Side-chain changes at the interface between a nanobody and a DUF559 protein

An isoleucine set among the charged residues of a helix marks the site examined here on a DUF559 domain-containing protein from Pseudomonadota. All structures were computed, and the effects on binding are predictions that no experiment has checked.

The target sequence was: MLWRSLRGAGLAGLKFRRQVPIGDYVVDFLCVEQMLVVELDGAPHDDPTRKQHDARRDAELHERGYRVLRFPNDLVIGGGDIVLERIRAAIGEK

The starting nanobody sequence was: EVQLVESGGGVVQPGGSLRLSCAASGFTVSNYIMSWVRQAPGKGPEWVSAISVIKGKGYYADSVKGRFTISRDNSKNTLYLQMNSLRPEDTALYYCAKDSVGHYYFYSGISSQGTLVTVSS

Co-folded model of the target and the binder:
């Protein structure tokens, strides 16, 4: 899965940690050096309350200085290389 | 200025086909991960498909895999979505997006229109 690609500084020498608490939230992956949070979405939901909560969570992380990338699980399972391509591009952003 | 203009939507019967187009200006499509996102009535945005920069390889949500094909024509700076075997569940407003395979609000493409696809008998 994605963790196999991220562990041990496997992506561009960057160190990721898994299941990291930040405030009241636990994020799936964090690269501290880049202040970069990576989240994996579960299956799509029809529940708008959960969608609003996720958007609020991401905005609050952003206000604390984190950049948040959220990927659909379908994408991660079926094509991890495009996820790594996007994470690498985010490292070059301001 | 970056602009994305979607077209090709319409009303179609279940099992039908449509081809969506996304004409881009202000940037070169092949230099960025490009994606299709859809929003059904009463639901949040749902990622549909993405195309990688390096290999131009298409990626798909499970709900559309085997039925939809993403592609790009670099000479026309245009992204496409070929949609086959359409189902009523595919009814949505479809957007193309620049750099959007990750988090939705890092989405940097500008499109307020989208193109409406309605699949009903």
């Amino acid at each position: 899965m994605l963790w196999r690609s991220l562990r041990g500084a496997g992506l561009a020498g960057l160190k990721f940690r898994r299941q990291v608490p930040i405030g009241d939230y636990v994020v799936d992956f964090l690269c501290v050096e880049q202040m970069l949070v990576v989240e994996l979405d579960g299956a799509p939901h029809d529940d708008p309350t959960r969608k609003q909560h996720d958007a609020r969570r991401d905005a609050e992380l952003h206000e604390r200085g984190y950049r948040v990338l959220r990927f659909p699980n379908d994408l991660v399972i079926g094509g991890g290389d495009i996820v790594l391509e996007r994470i690498r591009a985010a490292i070059g952003e301001k | 200025e970056v602009q994305l203009v979607e077209s090709g939507g319409g009303v179609v019967q279940p099992g039908g086909s449509l081809r969506l187009s996304c004409a881009a200006s202000g940037f070169t499509v092949s230099n960025y991960i490009m994606s299709w996102v859809r929003q059904a009535p009463g639901k949040g945005p749902e990622w549909v498909s993405a195309i990688s920069v390096i290999k131009g390889k298409g990626y798909y949500a499970d709900s559309v895999k085997g039925r939809f094909t993403i592609s790009r024509d670099n000479s026309k700076n245009t992204l496409y979505l070929q949609m086959n075997s359409l189902r009523p569940e595919d009814t949505a407003l479809y957007y193309c997006a620049k750099d959007s395979v990750g988090h939705y609000y890092f989405y940097s493409g500008i499109s307020s229109q989208g193109t409406l696809v309605t699949v009903s008998s």

Numbering runs sequentially along each chain, without an antibody scheme. In the starting model that isoleucine, target I82, lay against binder I33, S52 and Y59. Binder W47 rested on target P72 and L75, while the nanobody's long third loop, CDR3, reached toward the target strand containing V68 and R70. Each variant was made from the best design so far.

The first variant combined S52Y, at a serine touching target I82, with F106S, at a phenylalanine lying on target R67 and V68. With these changes, the binder was predicted to grip the target worse. It could not be placed reliably, and the two effects could not be separated.

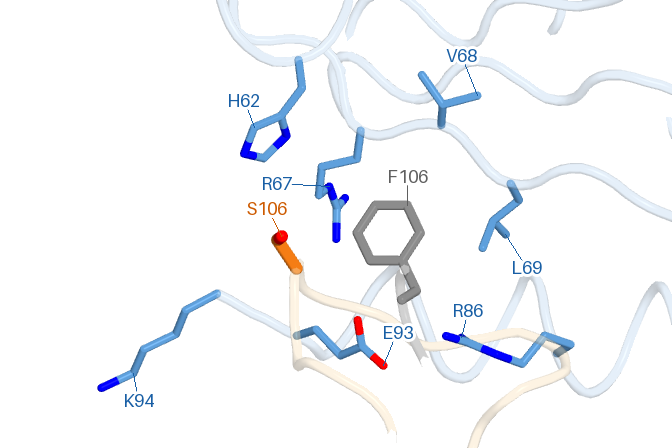
F106S is overlaid on the earlier pose near target R67 and V68, with the old side chain gray, the new one orange and target residues blue. Dashes in these pictures mark polar contacts in a single prediction; the text goes by what most predictions agree on, which may be fewer bonds.

S52Y was then made alone, again replacing the serine against target I82. This variant showed poorer predicted binding. Its pose was uncertain, but an aromatic ring may have been too bulky so close to the helix.

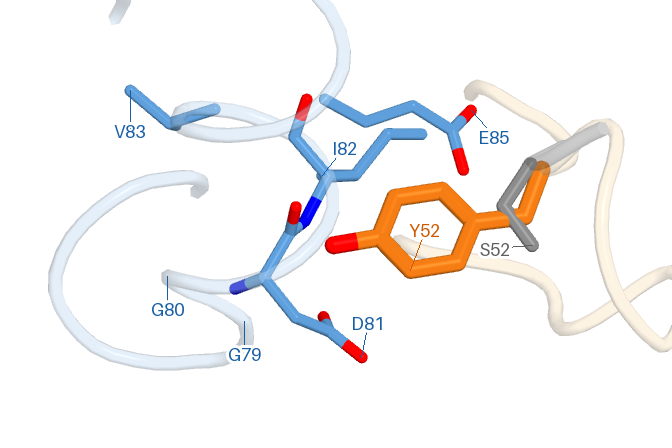
S52Y is overlaid on the earlier pose beside target D81, I82 and E85.

I54V shortened a side chain touching target E85, and Y59W enlarged one that lay on target L75, G79 and I82 and hydrogen-bonded to D81. For binding, the pair was predicted to be detrimental. No dependable pose emerged, although tryptophan lacks the hydroxyl that probably bonded to the aspartate.

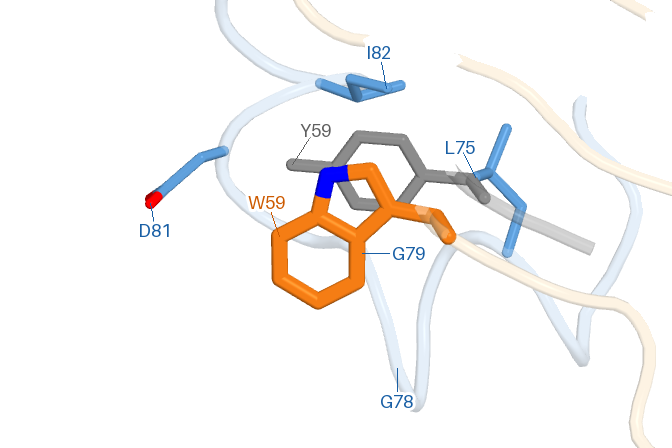
Y59W is shown with target L75, G79, D81 and I82.

I33L altered a residue resting on target I82, E85 and R86, and G102F added a ring where glycine had grazed target R70. The changes seemed to hurt predicted binding. Altered branching or lost loop flexibility could have been responsible, but the model was too uncertain to tell.

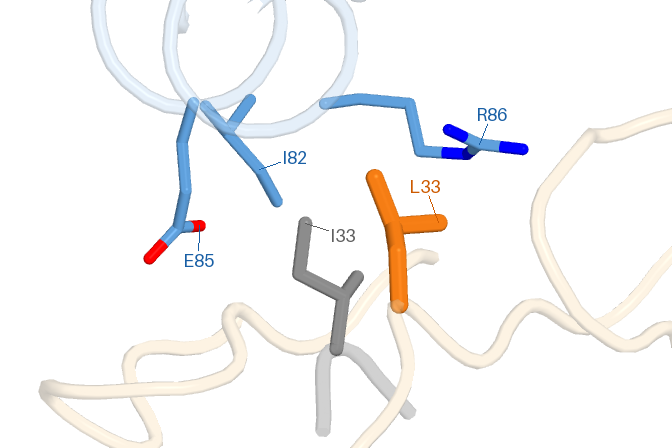
I33L is shown with target I82, E85 and R86.

F106E put an acid in place of the ring lying on target R67 and V68. With it, the binder was expected to grip about the same. The glutamate found no lasting partner, suggesting that the ring contributed little in this pose.

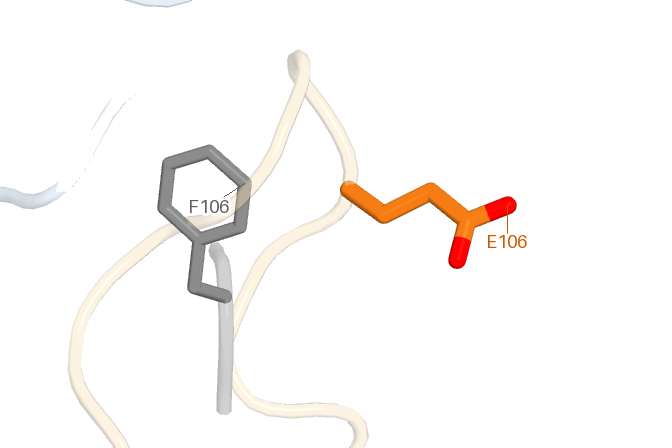
F106E is shown with the old binder overlaid on the new pose and no target residue near enough to draw.

Y59E replaced the tyrosine bonded to target D81, and D99F replaced an aspartate that made a backbone hydrogen bond with target R86 and lay near E93. The variant showed poorer computed binding. It had no reliable pose; any relief of repulsion at target E93 may have been outweighed by a new acid near D81.

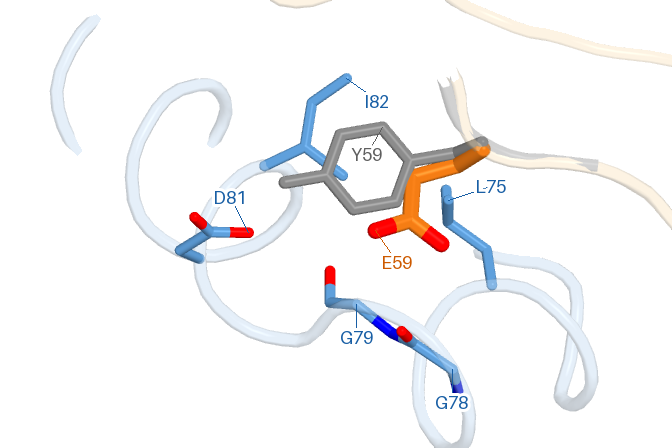
Y59E is overlaid on the earlier pose among target L75, D81 and I82.

S52D and Y59E introduced acids at two positions touching target I82. For binding, the combination was predicted to be strongly detrimental. The binder could not be placed with confidence, plausibly because carboxylates suit neither that nonpolar side chain nor its acidic neighbors, target D81 and E85.

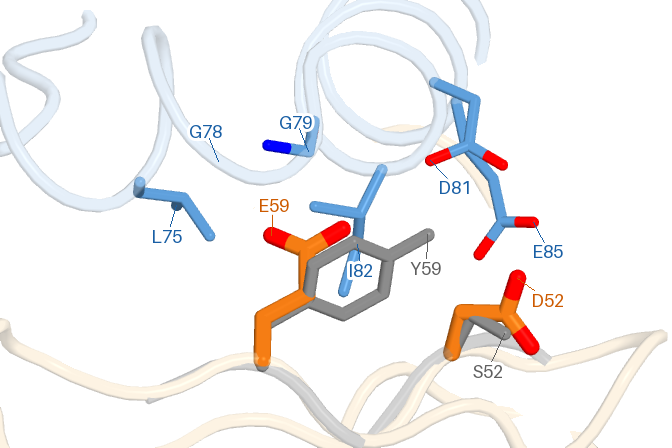
S52D and Y59E are overlaid on the earlier pose near target D81, I82 and E85.

I33E replaced the isoleucine against target I82, E85 and R86, while I51V trimmed one that only brushed I82. These changes seemed to hurt in the prediction. The pose was unresolved, though exchanging hydrophobic contact for a negative charge near target E85 was a likely cost.

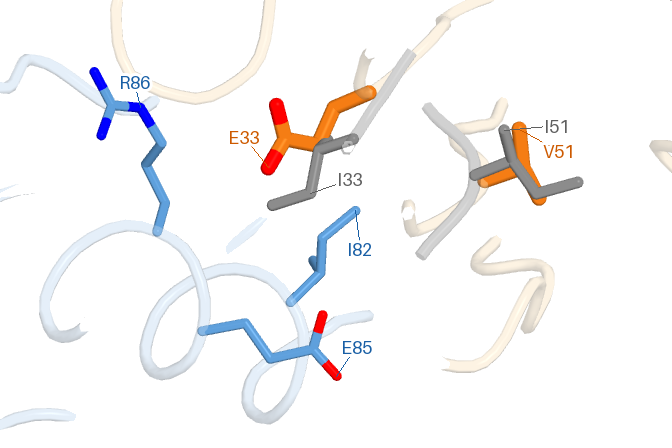
I33E and I51V are shown with target I82, E85 and R86.

Y59I removed the ring on target L75, G79 and I82, and G102R replaced the glycine skimming target R70. With both, the modeled binder gripped about the same. In a shifted pose, I59 kept that packing and added target G78 but lost the bond to D81, while binder R102 made no steady contact. Nonpolar packing at position 59 may therefore have mattered more than the hydrogen bond.

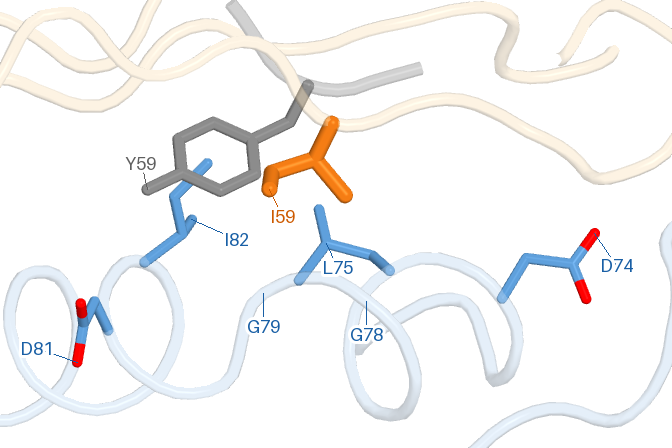
Y59I is shown with target L75, G78, G79, D81 and I82.

H103F replaced a histidine in marginal contact with target R70. The variant showed essentially unchanged predicted binding. The phenylalanine settled against that arginine and binder Y59 reached target G78, but these contacts apparently added little. The starting design remained the best so far.

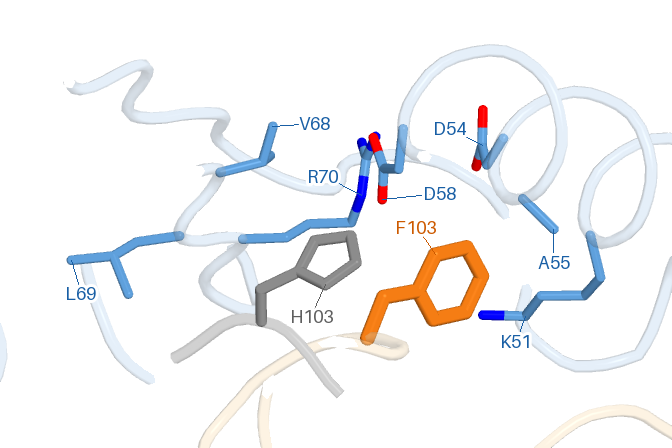
H103F is shown near target D58, V68 and R70.

Y104T replaced a CDR3 tyrosine that had no consistent target contact. For binding, it was predicted to be beneficial, and it was carried forward. The threonine lay along target V68, L69 and R70, with a hydrogen bond between its backbone and that of R70. Threonine favors extended backbones, which probably helped the loop pair with the strand. The pose also shifted, and binder K55 formed a salt bridge with target D81.

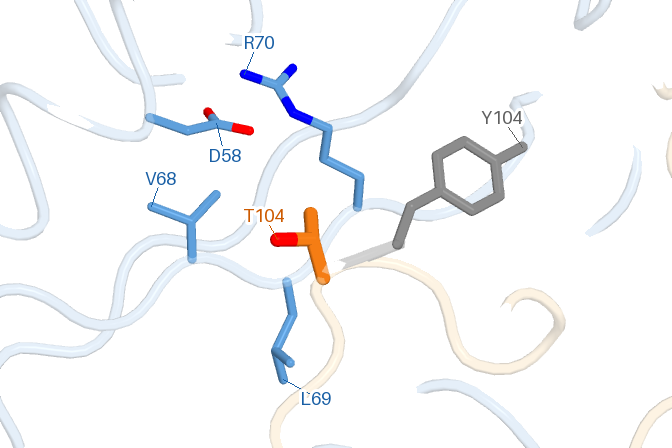
Y104T is shown with target D58, V68, L69 and R70.

V53G removed a side chain resting on target E85, and Y105R replaced a tyrosine that now hydrogen-bonded to target D41 and touched R70. With these changes, the binder was predicted to grip better, and both were kept. G53 preserved a backbone hydrogen bond to target E85, against which binder I33 and I54 now packed. R105 formed a salt bridge with target D41, despite lying against the positively charged R70. Either the charge pair or a closer fit at the helix could explain the gain.

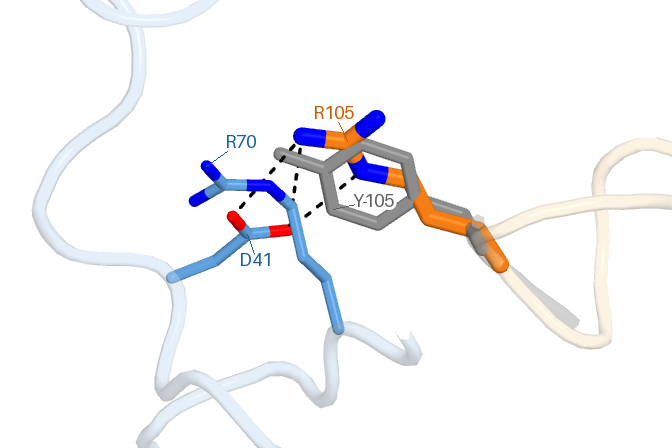
Y105R is shown with target D41 and R70.

R105D reversed the charge facing target D41, and F106W enlarged a ring that by now sat among target F71, P72, L75 and R86. The variant showed far poorer predicted binding. Neither new residue held a contact, the pose moved, and binder T104 lost its backbone bond to target R70. Repulsion between aspartates, crowding by tryptophan or both may have dislodged the loop.

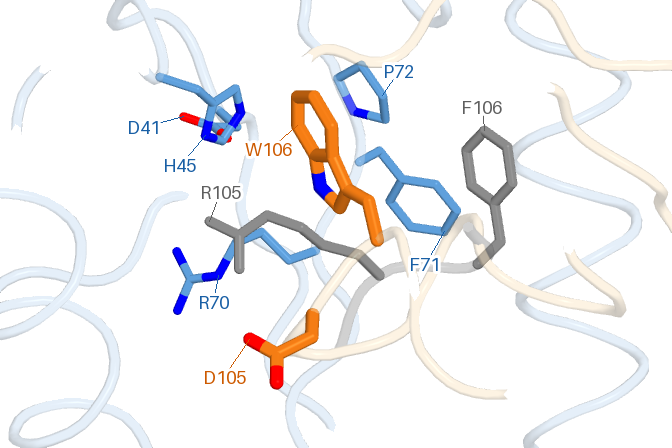
R105D and F106W are shown near target D41, R70, F71 and P72, with the old binder overlaid on the new pose.

V101P replaced a valine loosely touching target R86, A89 and A90, and H103D replaced a histidine with a backbone hydrogen bond to R86. The changes seemed to help predicted binding, and both joined the best design so far. P101 lay on target A89 and E93 and made its own backbone bond to R86, while binder D103 kept the existing one. Proline may have stiffened the loop in a useful shape, and aspartate may have suited the nearby arginine, but neither was tested alone.

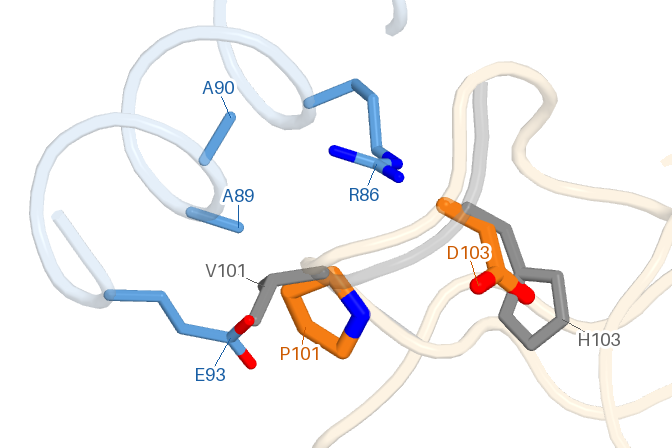
V101P and H103D are shown with target R86, A89, A90 and E93.

F106L substituted a smaller hydrophobic residue for the ring among target F71, P72, L75 and R86. With it, the binder was expected to grip far worse. Leucine still reached target F71 and R86 but missed P72 and L75, and binder Y107 also lost target P72. A position that had tolerated glutamate in the original pose now appeared to need the breadth of a phenyl ring.

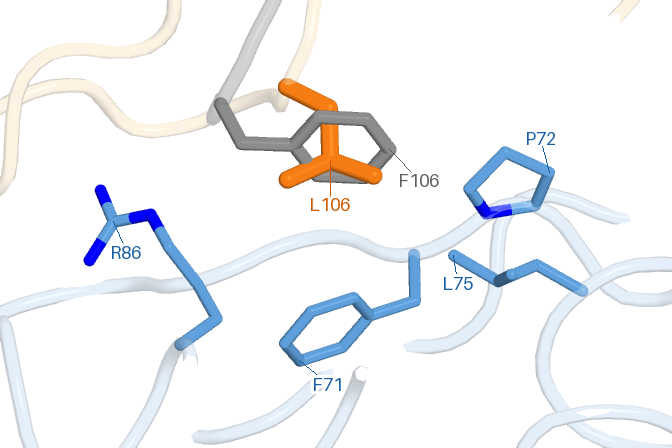
F106L is shown with target F71, P72, L75 and R86.

P101G removed the proline on target A89 and E93, and T104Y restored tyrosine where threonine lined target V68, L69 and R70. The variant showed much poorer computed binding. Both positions kept their backbone hydrogen bonds but lost their packing, which suggested that those bonds were insufficient without well-fitting side chains.

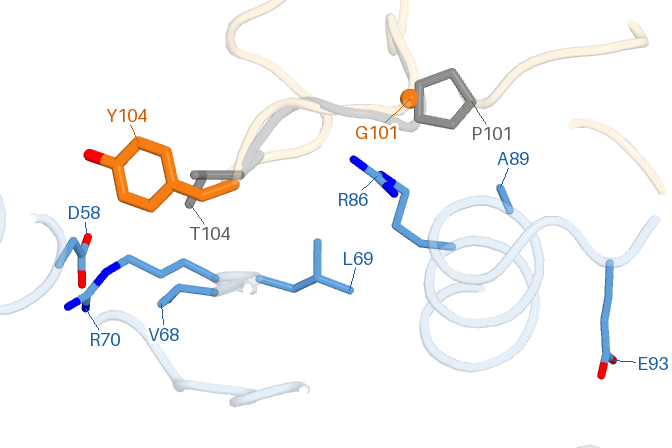
P101G and T104Y are shown with target V68, L69, R70, A89 and E93.

Y59M replaced the tyrosine on target L75, G79 and I82, and P101Y replaced the proline against target A89 and E93. For binding, the pair was predicted to be highly detrimental. Methionine retained the packing and added target G78, whereas binder Y101 lost target E93 and binder S100 lost its backbone bond to target R86. Binder W47 also left target D74. A disturbed loop was a plausible cause, though methionine could have contributed.

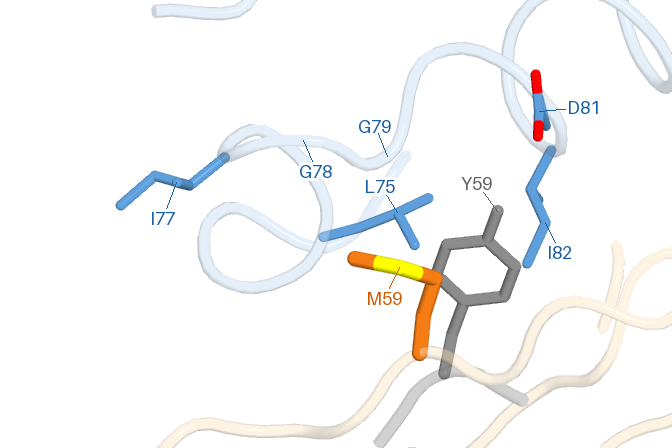
Y59M is shown with target L75, G78, G79 and I82.

T104Y, at the threonine along the target strand, was next combined with R105H, at the arginine paired with target D41. The changes seemed to hurt modeled binding greatly. Y104 kept the backbone bond but traded its strand packing for target D58, and binder H105 touched target R70 without a salt bridge to D41. Histidine, shorter and mostly uncharged, was probably a poor substitute, although the loss could not be divided between the changes.

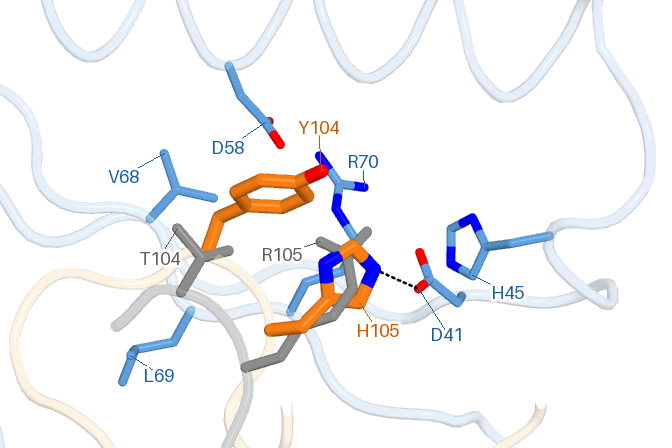
T104Y and R105H are shown with target D41, D58, V68 and R70.

I33R replaced the isoleucine on target I82, E85 and R86, and I54R replaced another that lay on E85. With these arginines, the binder was predicted to grip far worse. No trustworthy pose was obtained. Although target E85 offered an opposite charge, the long side chains may have disrupted close packing or been repelled by target R86.

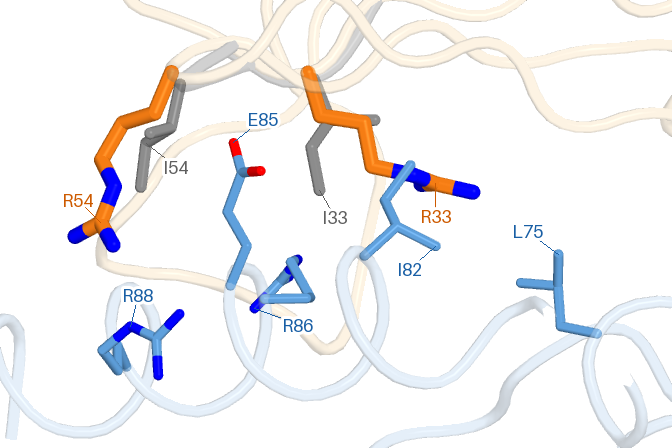
I33R and I54R are overlaid on the earlier pose near target I82, E85, R86 and R88.

The best design overall carried V53G, V101P, H103D, Y104T and Y105R. It was predicted to bind far better than the starting nanobody, with a confidently modeled interface.

Its sequence was: EVQLVESGGGVVQPGGSLRLSCAASGFTVSNYIMSWVRQAPGKGPEWVSAISGIKGKGYYADSVKGRFTISRDNSKNTLYLQMNSLRPEDTALYYCAKDSPGDTRFYSGISSQGTLVTVSS

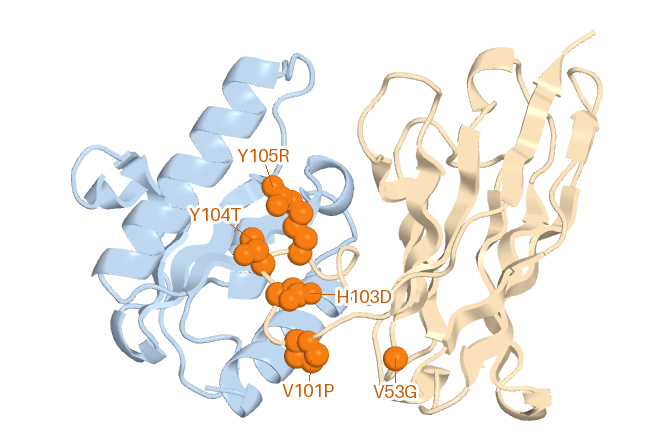
The final complex is shown with the target pale blue, the binder pale orange and the side chains that differ from the start as orange spheres.

Taken together, the predictions favored a binder that held both the helix and the strand of this target. In CDR3 they favored threonine at 104 along target V68 to R70, arginine at 105 facing target D41, and phenylalanine at 106 spanning target F71, P72, L75 and R86. Proline at 101 against target A89 and E93 was also preferred, within a stretch that included D103 and made backbone hydrogen bonds with target R86. Of these preferences, only those at 104 and 106 were isolated by single changes.

Around target I82, the predictions favored isoleucine at binder positions 33 and 54, small residues at 52 and 53, and tyrosine at 59, where isoleucine was tolerated in one paired variant. They argued against acids at 33, 52 and 59, arginines at 33 and 54, and a bulky ring at 52. Once CDR3 lay along the strand, they also disfavored variants that removed the proline at 101, returned tyrosine to 104, gave up the positive charge at 105 or changed the size of the side chain at 106.